Client: A leucine on a helix of my target, a RiboL-PSP-HEPN domain-containing protein from Pseudomonadota, sits among aromatic side chains of my nanobody. I want to understand the site around it.

The target sequence: MNKQQSVSRIHVRYKRFQKEQRDIWESFCLIDFYAPKIKDAIKDDVFPQLTFDRIWNDTPKVVKKDDIYGALHSLSIKGNYRRTLLEAVLTFEDYITDVIQGVYLDIPHKLAASGKDDSTSNTQKIIKLILDSEDKSEIVERLVEEKIRGIFYGNPLDVFESDKAKLELGDYFKSNHQDEMKIIKKAIAIRNIVAHNNGKIDRKYIREADKNASLGTKVVIEREFLKDVVYALSLVAAHTARLVVEKIYKETPSGKLGQAIKAFNRKS

The starting nanobody: QLQLVESGGGLVQAGGSLRLSCTASGGANAMGWFRQGPGKEREFVAYIFFIEGNIYYADSVKGRFTISRDNAKNTLYLQMNSLKSEDTAVYYCAALSYDFKIRRVWGKGTRVTVSS

Backbone model:
Amino acid sequence: MNKQQSVSRIHVRYKRFQKEQRDIWESFCLIDFYAPKIKDAIKDDVFPQLTFDRIWNDTPKVVKKDDIYGALHSLSIKGNYRRTLLEAVLTFEDYITDVIQGVYLDIPHKLAASGKDDSTSNTQKIIKLILDSEDKSEIVERLVEEKIRGIFYGNPLDVFESDKAKLELGDYFKSNHQDEMKIIKKAIAIRNIVAHNNGKIDRKYIREADKNASLGTKVVIEREFLKDVVYALSLVAAHTARLVVEKIYKETPSGKLGQAIKAFNRKS
Amino acid sequence: QLQLVESGGGLVQAGGSLRLSCTASGGANAMGWFRQGPGKEREFVAYIFFIEGNIYYADSVKGRFTISRDNAKNTLYLQMNSLKSEDTAVYYCAALSYDFKIRRVWGKGTRVTVSS
């Protein structure tokens, strides 16, 4: 009887996501700006001798100037870019998962109908767990998360460009934001090879993300591409929440979400 | 704090009918009925999810029990027809809410006794 509670939850979750993405991008910009300057200052002996706590023993490591220079260089050209991409994609996926989970708990048949293989027995089991489980709430929440992860697993864009997740998004992203969807697809492909293959391009990446990439070389994340990724993730996050609020809950977006939609529409 | 108040329990002969009511002090994502018979664990009876009005029944009550609501009164009803002795239980109204955690709120219960 209270769709206002569900809509408020979505607005609160979007506001948290917006802050998370801003913090991620600002941290990237700070490191991108200062790391080269600190690297240059190291060779001028501006800083006192650095020691690191060691994970493996109690004796601090005295860090040589050349090692500091090398670490800051590696951070500037690789580490900052990779960590920013990974974190931006991860926080986006967590956000989308939280939005979908709320929808499935409000409308359990969408959970039952989602994905490819949805047997009657499995459907009844999941619904029974939702209905029976006060003391099993963590189990229900975990099972719903696992279902949603399964939807993301094959083609991560299926959440947005097909009815697989049952979010009623229609053709909106396919029709209006093709460029952003391509950027997100490539970002997820890069996240996968960074996380699982030390950034080395494999045949799956060439086939699915960049036909011109060279097999076995390490992927390069350019600054402008990373900015485009953060923008695209933010745009898709806002419009996903908007469509869910409008189509599923029959309400109008407001607050930070409403402001973001207006801002994205001006740039489109 | 959401509170649930049940009414309508009582003694009824087998084959008879009874209507339970549950009034909620606030909103929930779903509401329904559980029951606990003598020496048994609490079991699901019927539930309605409010966003689309989807209704779920336990197999043991399908075709005999009907859940419904009056949104103006914030009240949930359980119409119980063709009652059997195995329907004897304390009936609990329950509400489900989700704010990143699943929460369930219970009423105090209303006793239904079905005599032979």
């Amino acid at each position: 009887m209270n769709k206002q509670q569900s809509v408020s939850r979505i607005h609160v979750r979007y506001k948290r996501f917006q802050k998370e993405q801003r913090d991620i991008w600002e941290s990237f910009c700070l490191i991108d700006f200062y790391a080269p300057k600190i690297k240059d200052a190291i060779k001028d002996d501006v800083f006192p001798q650095l020691t690191f706590d060691r994970i493996w023993n109690d004796t601090p490591k005295v860090v040589k100037k050349d090692d500091i220079y090398g670490a800051l260089h590696s951070l500037s050209i690789k580490g900052n870019y990779r960590r920013t991409l990974l974190e931006a994609v991860l926080t986006f996926e967590d956000y989308i998962t939280d939005v979908i989970q709320g929808v499935y708990l409000d409308i359990p048949h969408k959970l039952a109908a989602s994905g490819k293989d949805d047997s009657t027995s499995n459907t009844q089991k999941i619904i029974k767990l939702i209905l029976d489980s006060e003391d099993k709430s963590e189990i229900v929440e975990r099972l719903v998360e696992e279902k949603i992860r399964g939807i993301f697993y094959g083609n991560p864009l299926d959440v947005f460009e097909s009815d697989k997740a049952k979010l009623e998004l229609g053709d909106y992203f396919k029709s209006n934001h093709q460029d952003e969807m391509k950027i997100i697809k490539k970002a997820i492909a890069i996240r996968n090879i960074v996380a699982h293959n030390n950034g080395k391009i494999d045949r799956k990446y060439i086939r699915e993300a960049d036909k011109n990439a060279s097999l076995g070389t390490k992927v390069v994340i350019e600054r402008e591409f990373l900015k485009d990724v953060v923008y695209a993730l933010s745009l898709v996050a806002a419009h996903t929440a908007r469509l869910v609020v409008e189509k599923i809950y029959k309400e109008t977006p407001s607050g930070k979400l409403g402001q973001a939609i207006k801002a994205f529409n001006r740039k489109s | 704090q959401l509170q649930l108040v049940e009414s309508g329990g009582g003694l009824v002969q087998a084959g008879g009918s009874l209507r339970l009511s549950c009034t909620a002090s606030g909103g929930a994502n779903a509401m329904g009925w559980f029951r606990q018979g003598p020496g048994k664990e609490r079991e699901f009876v019927a539930y309605i999810f409010f966003i689309e009005g989807n209704i779920y029944y336990a197999d043991s009550v399908k075709g005999r029990f009907t859940i419904s609501r009056d949104n103006a009164k914030n009240t949930l009803y359980l119409q119980m027809n063709s009652l059997k002795s195995e329907d004897t239980a304390v009936y609990y109204c329950a509400a489900l809410s989700y704010d990143f955690k699943i929460r369930r709120v219970w009423g105090k219960g209303t006793r239904v006794t079905v005599s032979s």

Consultant: Every structure here, and every gain or loss in binding, is a computed estimate rather than a measurement. Numbering runs sequentially along each chain and follows no antibody scheme.

That leucine is target Leu131, and binder Phe34, Phe44, Tyr47, Phe49 and Tyr56 gather around it. From the binder's CDR3 loop, Tyr98 lies against target Arg9, Gln101, Gly102 and Leu105. Binder Ile102 meets target Leu105, Ser137, Val140 and Glu141, and in CDR1, Asn29 hydrogen-bonds to target Ser6 and Asp106. This design is the baseline until a candidate outranks it, and all edits are to the binder.

Client: What happens with Ile51 to Leu, in CDR2?

Consultant: That is predicted to weaken binding. Ile51 fits against target Lys3, Asp106, Ile107 and Tyr249, whereas the leucine candidate has no reliable placement on the target. The two side chains are equally large and both nonpolar, so the position of the branch may matter, but there are no new contacts to test that against. Ile51 stays.

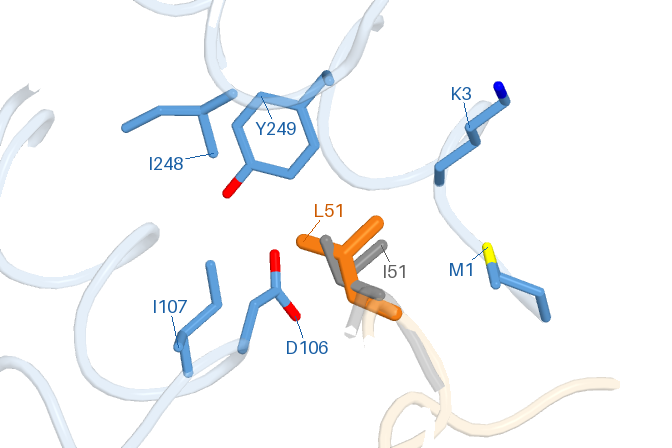
Ile51 to Leu is shown with the old side chain in gray, the new one in orange and target residues, including Lys3, Asp106, Ile107 and Tyr249, in blue. Only one of the repeated predictions is pictured each time, with dashes for its possible hydrogen bonds; the text counts only contacts that most of the models share.

Client: And Phe100 to Leu, in CDR3?

Consultant: This candidate is predicted to bind more weakly. Phe100 rests on Arg9 and Arg13 of a target helix, and with leucine the arrangement of the complex becomes uncertain. An aromatic ring offers arginine a broad, flat face, which leucine probably cannot replace. The baseline keeps Phe100.

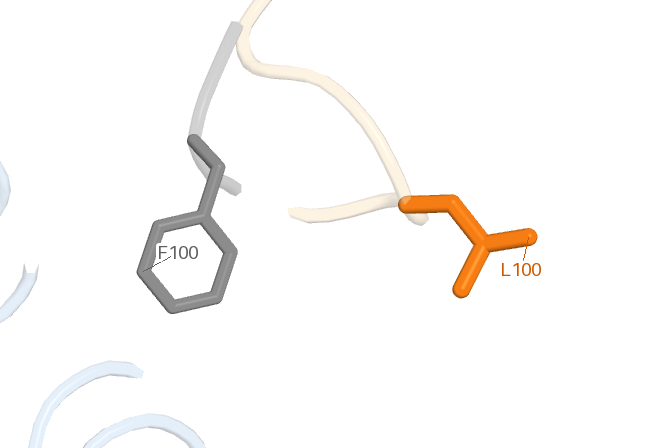
Phe100 to Leu is shown with the old binder laid onto the new pose and no target residue near enough to draw.

Client: How does Arg104 to Asn do, further along that loop?

Consultant: It is predicted to impair binding. Arg104 hydrogen-bonds to the backbone of target Ile130. Asparagine bonds to the backbone of Leu131 instead, and the binder shifts. Binder Asn29 and Tyr98 gain hydrogen bonds, but Phe34, Phe49 and Asn74 lose their packing against target Asp132, Ile130 and Met1, respectively. Perhaps the shorter side chain reaches the backbone only at a cost to the surrounding fit. Arg104 remains.

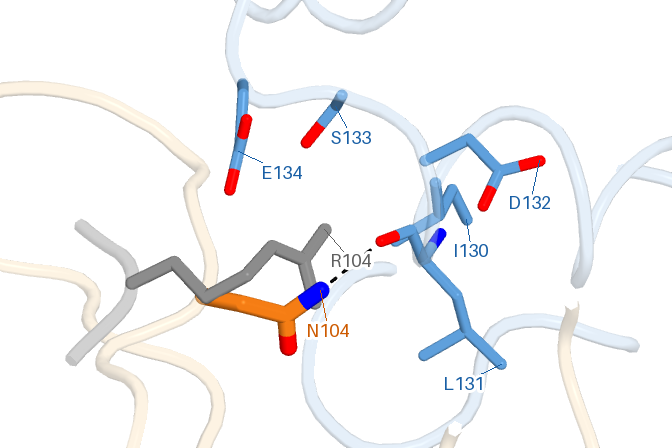
Arg104 to Asn appears beside the target stretch from Ile130 to Glu134.

Client: What about Asn54 to Phe, in CDR2?

Consultant: That is predicted to destabilize the complex severely. Asn54 only grazes target Ile107 and His109, and the phenylalanine version yields no trustworthy structure. A bulky ring may be hard to accommodate beside this target loop, though the contacts cannot establish that. The edit is dropped.

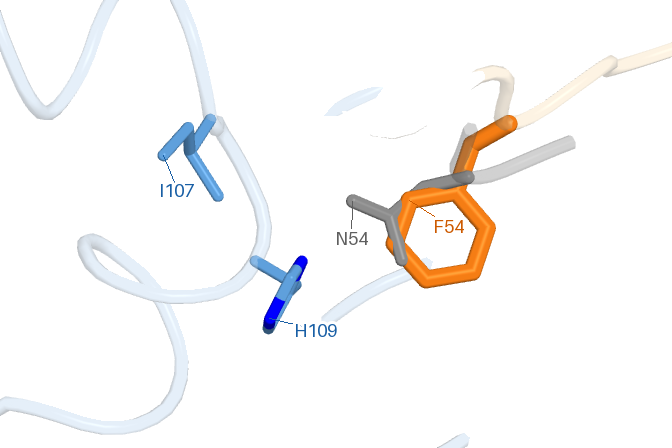
Asn54 to Phe is drawn with target Ile107 and His109.

Client: Suppose Phe50 to Met in CDR2 comes together with Ser97 to Ala in CDR3?

Consultant: The pair is predicted to improve binding. Neither position touches the target consistently, before or after. Elsewhere, binder Phe49 trades target Leu131 for Ile127, binder Glu52 reaches target His109, and binder Leu96 reaches target Ile130, while binder Ile51 loses target Tyr249. The benefit may be indirect, through the way the loops settle, and it cannot be assigned to either edit alone. Both enter the baseline.

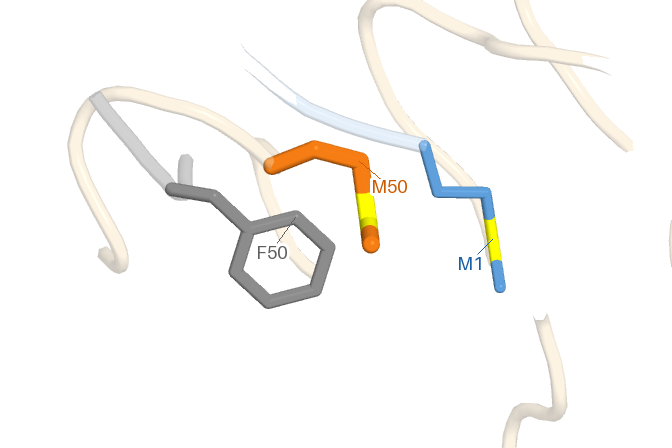
Phe50 to Met is shown near target Met1.

Client: On that baseline, what does Asn54 to Glu do?

Consultant: It is predicted to strengthen binding. Asn54 has no lasting contact here, whereas glutamate lies against target Pro108 and His109 and hydrogen-bonds to the His109 backbone. Its extra reach and its carboxylate, a good acceptor for a backbone NH, plausibly supply what neither asparagine nor phenylalanine does. Binder Ile51 also regains target Tyr249, although some contacts go, including the hydrogen bond from binder Tyr98 to target Gln101. Glu54 is carried forward.

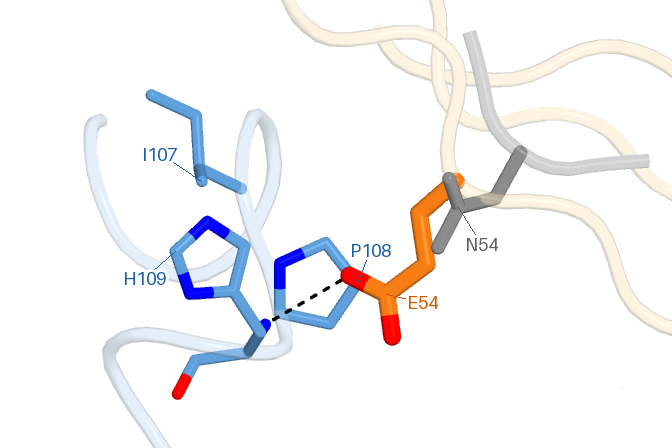
Asn54 to Glu appears with target Ile107, Pro108 and His109.

Client: How about Lys101 to Gln, in CDR3?

Consultant: The candidate is predicted to bind more weakly. Lys101 forms a salt bridge with target Glu141, which neutral glutamine hardly reaches. The hydrogen bond between binder Tyr98 and target Gln101 returns, but apparently does not make up for the missing charge pair. Lys101 is retained.

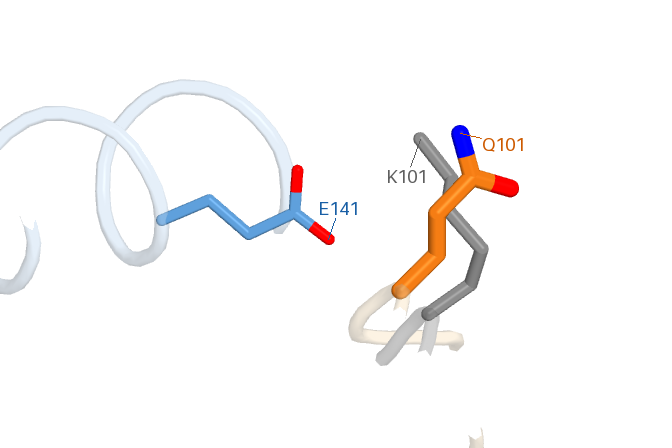
Lys101 to Gln is shown next to target Glu141.

Client: What is the result of Arg104 to Tyr?

Consultant: It is predicted to weaken binding greatly. In this baseline, Arg104 hydrogen-bonds to the backbone of target Ile130 and Asp132. Tyrosine keeps the Ile130 bond and leans on Ser133, Glu134 and Ser137, but loses the Asp132 bond. Binder Phe34 and Arg42 also lose contacts with target Ser133, as does binder Ile51 with target Asn2. Taken with the asparagine result, this suggests that the backbone carbonyls here suit a long, flexible, positively charged donor. Arginine stays.

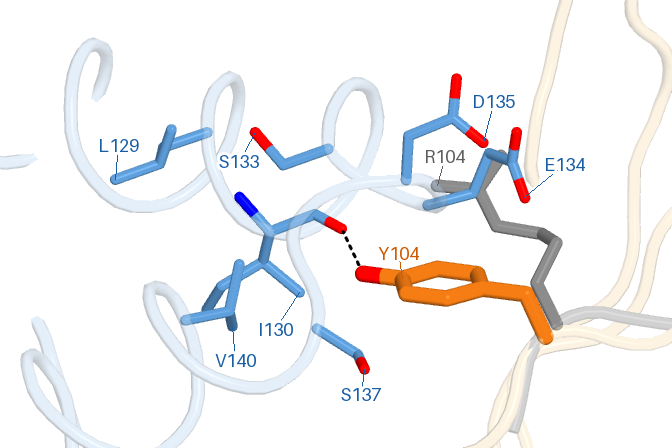
Arg104 to Tyr is drawn among target residues including Ile130, Ser133, Glu134 and Ser137.

Client: And in CDR1, Gly27 to Leu?

Consultant: That edit is predicted to impair binding sharply. Gly27 just brushes target Asn2 and Gln5, and with leucine no dependable binding geometry emerges. The loop may need glycine's backbone freedom or lack room for a side chain, but the contacts cannot tell us which. The baseline is unchanged.

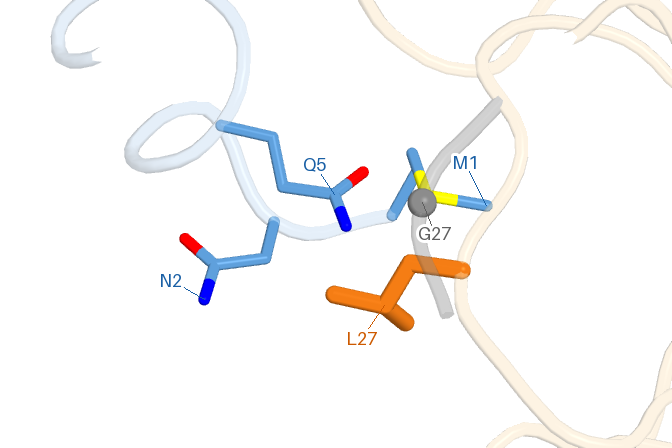
Gly27 to Leu appears near target Met1, Asn2 and Gln5.

Client: What does Met50 to Thr give?

Consultant: A candidate that is predicted to bind far more weakly. Met50 touches target Asn2 in the current baseline, and so does threonine, so the local contact does not explain the drop. Further away, binder Phe34 and Arg42 lose contacts with target Ser133, Arg42 gains a salt bridge to target Glu134, and binder Phe49 moves from target Ile130 to Leu131. A short, branched side chain may reshape CDR2 and alter how the binder sits. Met50 is kept.

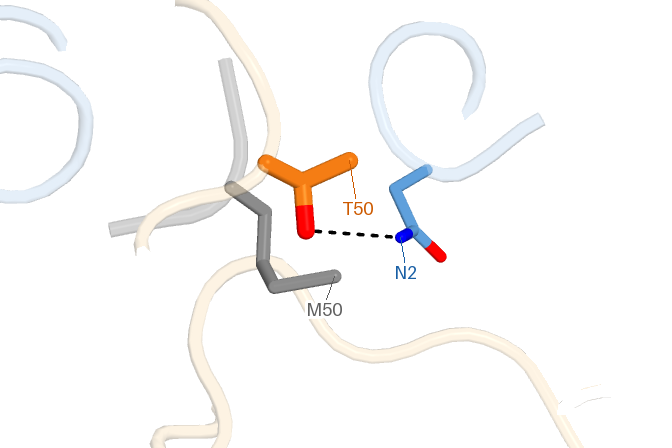
Met50 to Thr is shown with target Asn2.

Client: How does Glu52 to Gln fare, in the same loop?

Consultant: It is predicted to destabilize the complex. Glu52 lies against target Ile107 and hydrogen-bonds to His109. Glutamine preserves the packing but loses the bond, although binder Glu54 gains one to His109. Since the shapes are so similar, the carboxylate is probably the better partner for this histidine. Glu52 remains.

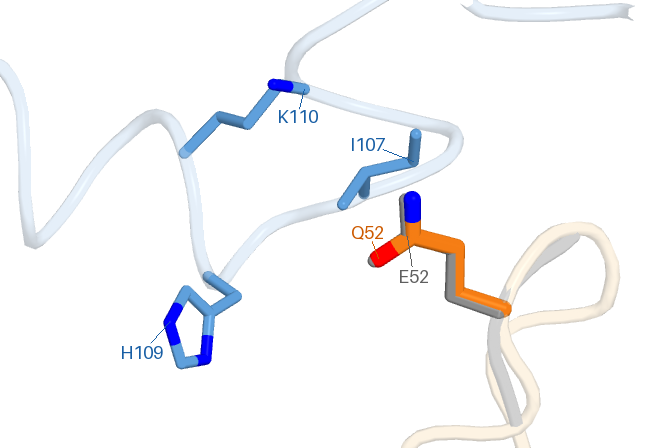
Glu52 to Gln is drawn beside target Ile107, His109 and Lys110.

Client: What about Leu96 to Phe, in CDR3?

Consultant: This candidate is predicted to bind more tightly. Leu96 reaches only target Ile130, while phenylalanine spans Ile130 and Leu105. The larger ring likely covers more of the nonpolar surface these helical residues form. The backbone of binder Tyr98 also gains a hydrogen bond to target Arg9, and binder Arg104 exchanges its bond to the target backbone at Ile130 for one at Glu134. Phe96 joins the baseline.

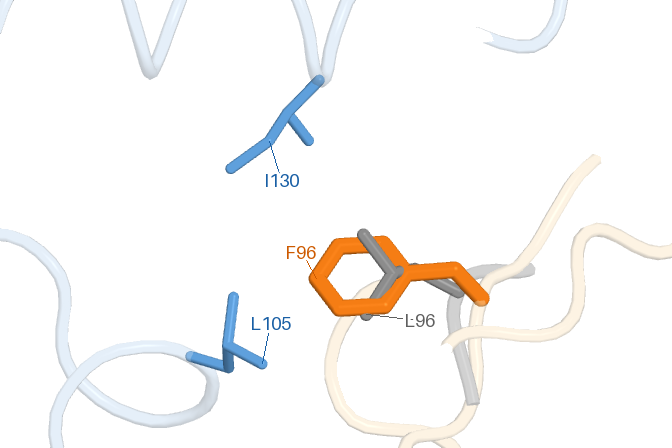
Leu96 to Phe appears with target Leu105 and Ile130.

Client: And Asp99 to Tyr, nearby?

Consultant: That is predicted to impair binding. Asp99 makes only glancing contact with target Arg9. Tyrosine lies along Gln5, Ser8 and Arg9 and hydrogen-bonds to Ser8, and binder Phe100 adds target Val12. These gains do not account for the outcome. One possibility is that aspartate's negative charge is useful near the target's arginines even without close contact. Asp99 stays.

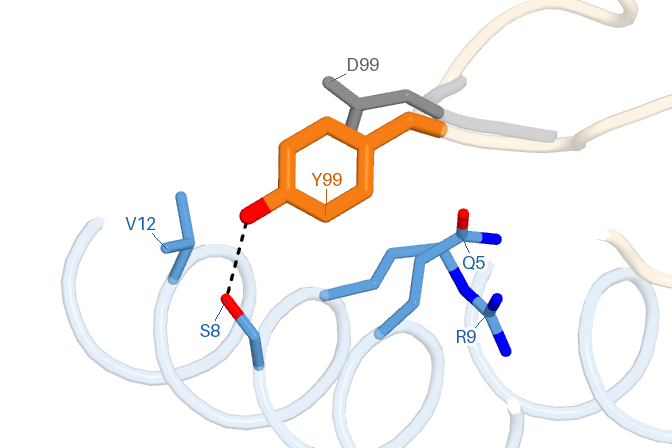
Asp99 to Tyr is shown alongside target Gln5, Ser8, Arg9 and Val12.

Client: What happens with Met50 to Asn?

Consultant: It is predicted to destabilize the complex greatly. Both side chains touch target Asn2, and asparagine even adds a hydrogen bond to Asp106. Meanwhile binder Ile51 loses target Asn2, and binder Arg104 switches from target Glu134 back to Ile130. Those changes hardly explain so large a loss. With threonine also faring badly, I infer that this position prefers a long, nonpolar side chain to a short, polar one. Methionine is retained.

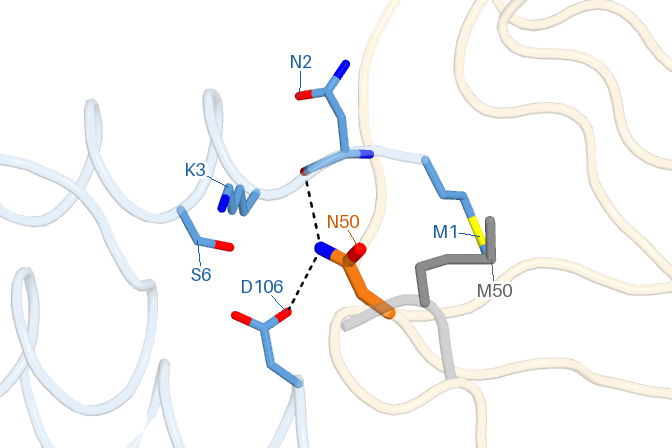
Met50 to Asn is drawn with target residues including Asn2, Ser6 and Asp106.

Client: How do Glu52 to Phe and Glu54 to Gly do together?

Consultant: They are predicted to weaken binding by a wide margin. Phe52 keeps target Ile107 and adds Ile248 and Tyr249, but gives up the hydrogen bond to His109. Gly54 loses both target Pro108 and the His109 backbone. Binder Arg42, Phe49 and Ile51 shed contacts too. Losing the polar hold on His109 is a plausible cause, though the blame cannot be divided between the edits. Neither is kept.

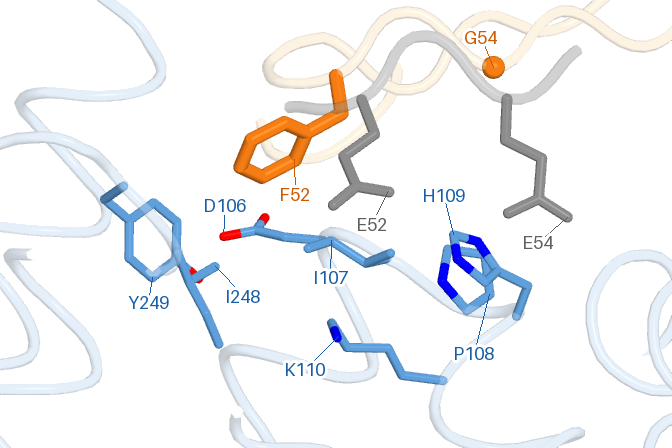
Glu52 to Phe and Glu54 to Gly are shown with target Asp106 through Lys110, Ile248 and Tyr249.

Client: Which design comes out best overall?

Consultant: The one carrying Phe50 to Met, Asn54 to Glu, Leu96 to Phe and Ser97 to Ala. It is predicted to bind far more tightly than the start, and its interface is modelled with confidence.

Its sequence: QLQLVESGGGLVQAGGSLRLSCTASGGANAMGWFRQGPGKEREFVAYIFMIEGEIYYADSVKGRFTISRDNAKNTLYLQMNSLKSEDTAVYYCAAFAYDFKIRRVWGKGTRVTVSS

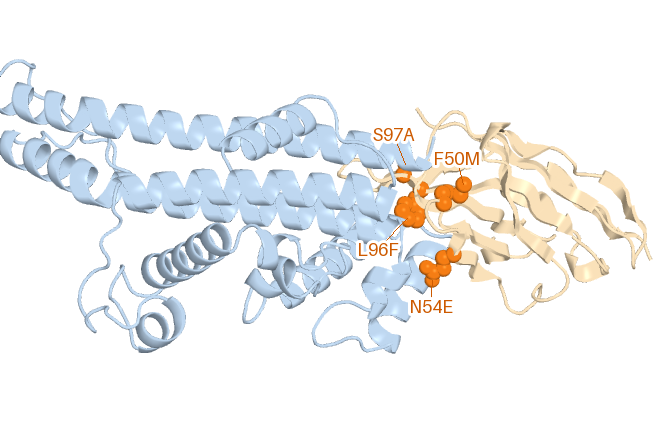
The whole final complex is shown with the target in pale blue, the binder in pale orange and the side chains that differ from the start as orange spheres.

Client: So what does this target want from a binder?

Consultant: The predictions favor aromatic cover for its nonpolar helical residues: binder Phe34, Phe44, Tyr47 and Tyr56 around target Leu131, binder Phe49 on target Ile130, and binder Phe96 across target Leu105 and Ile130. Binder Tyr98 and Phe100 present rings to target Arg9, with Phe100 also on Arg13, while binder Ile51 and Ile102 provide branched nonpolar packing.

Around that core, they favor well-matched polar groups: binder Glu52 and Glu54 for target His109, binder Lys101 for target Glu141, and binder Arg104 for the target backbone at Asp132 and Glu134. They also favor keeping Gly27, Asp99 and Met50, with Ala97 supported only in combination with Met50.

They argue against short polar residues at binder position 50, a bulky ring at 54, leucine at 27, 51 or 100, and trading those charged side chains for extra packing. On this target, touching more surface does not by itself mean stronger predicted binding.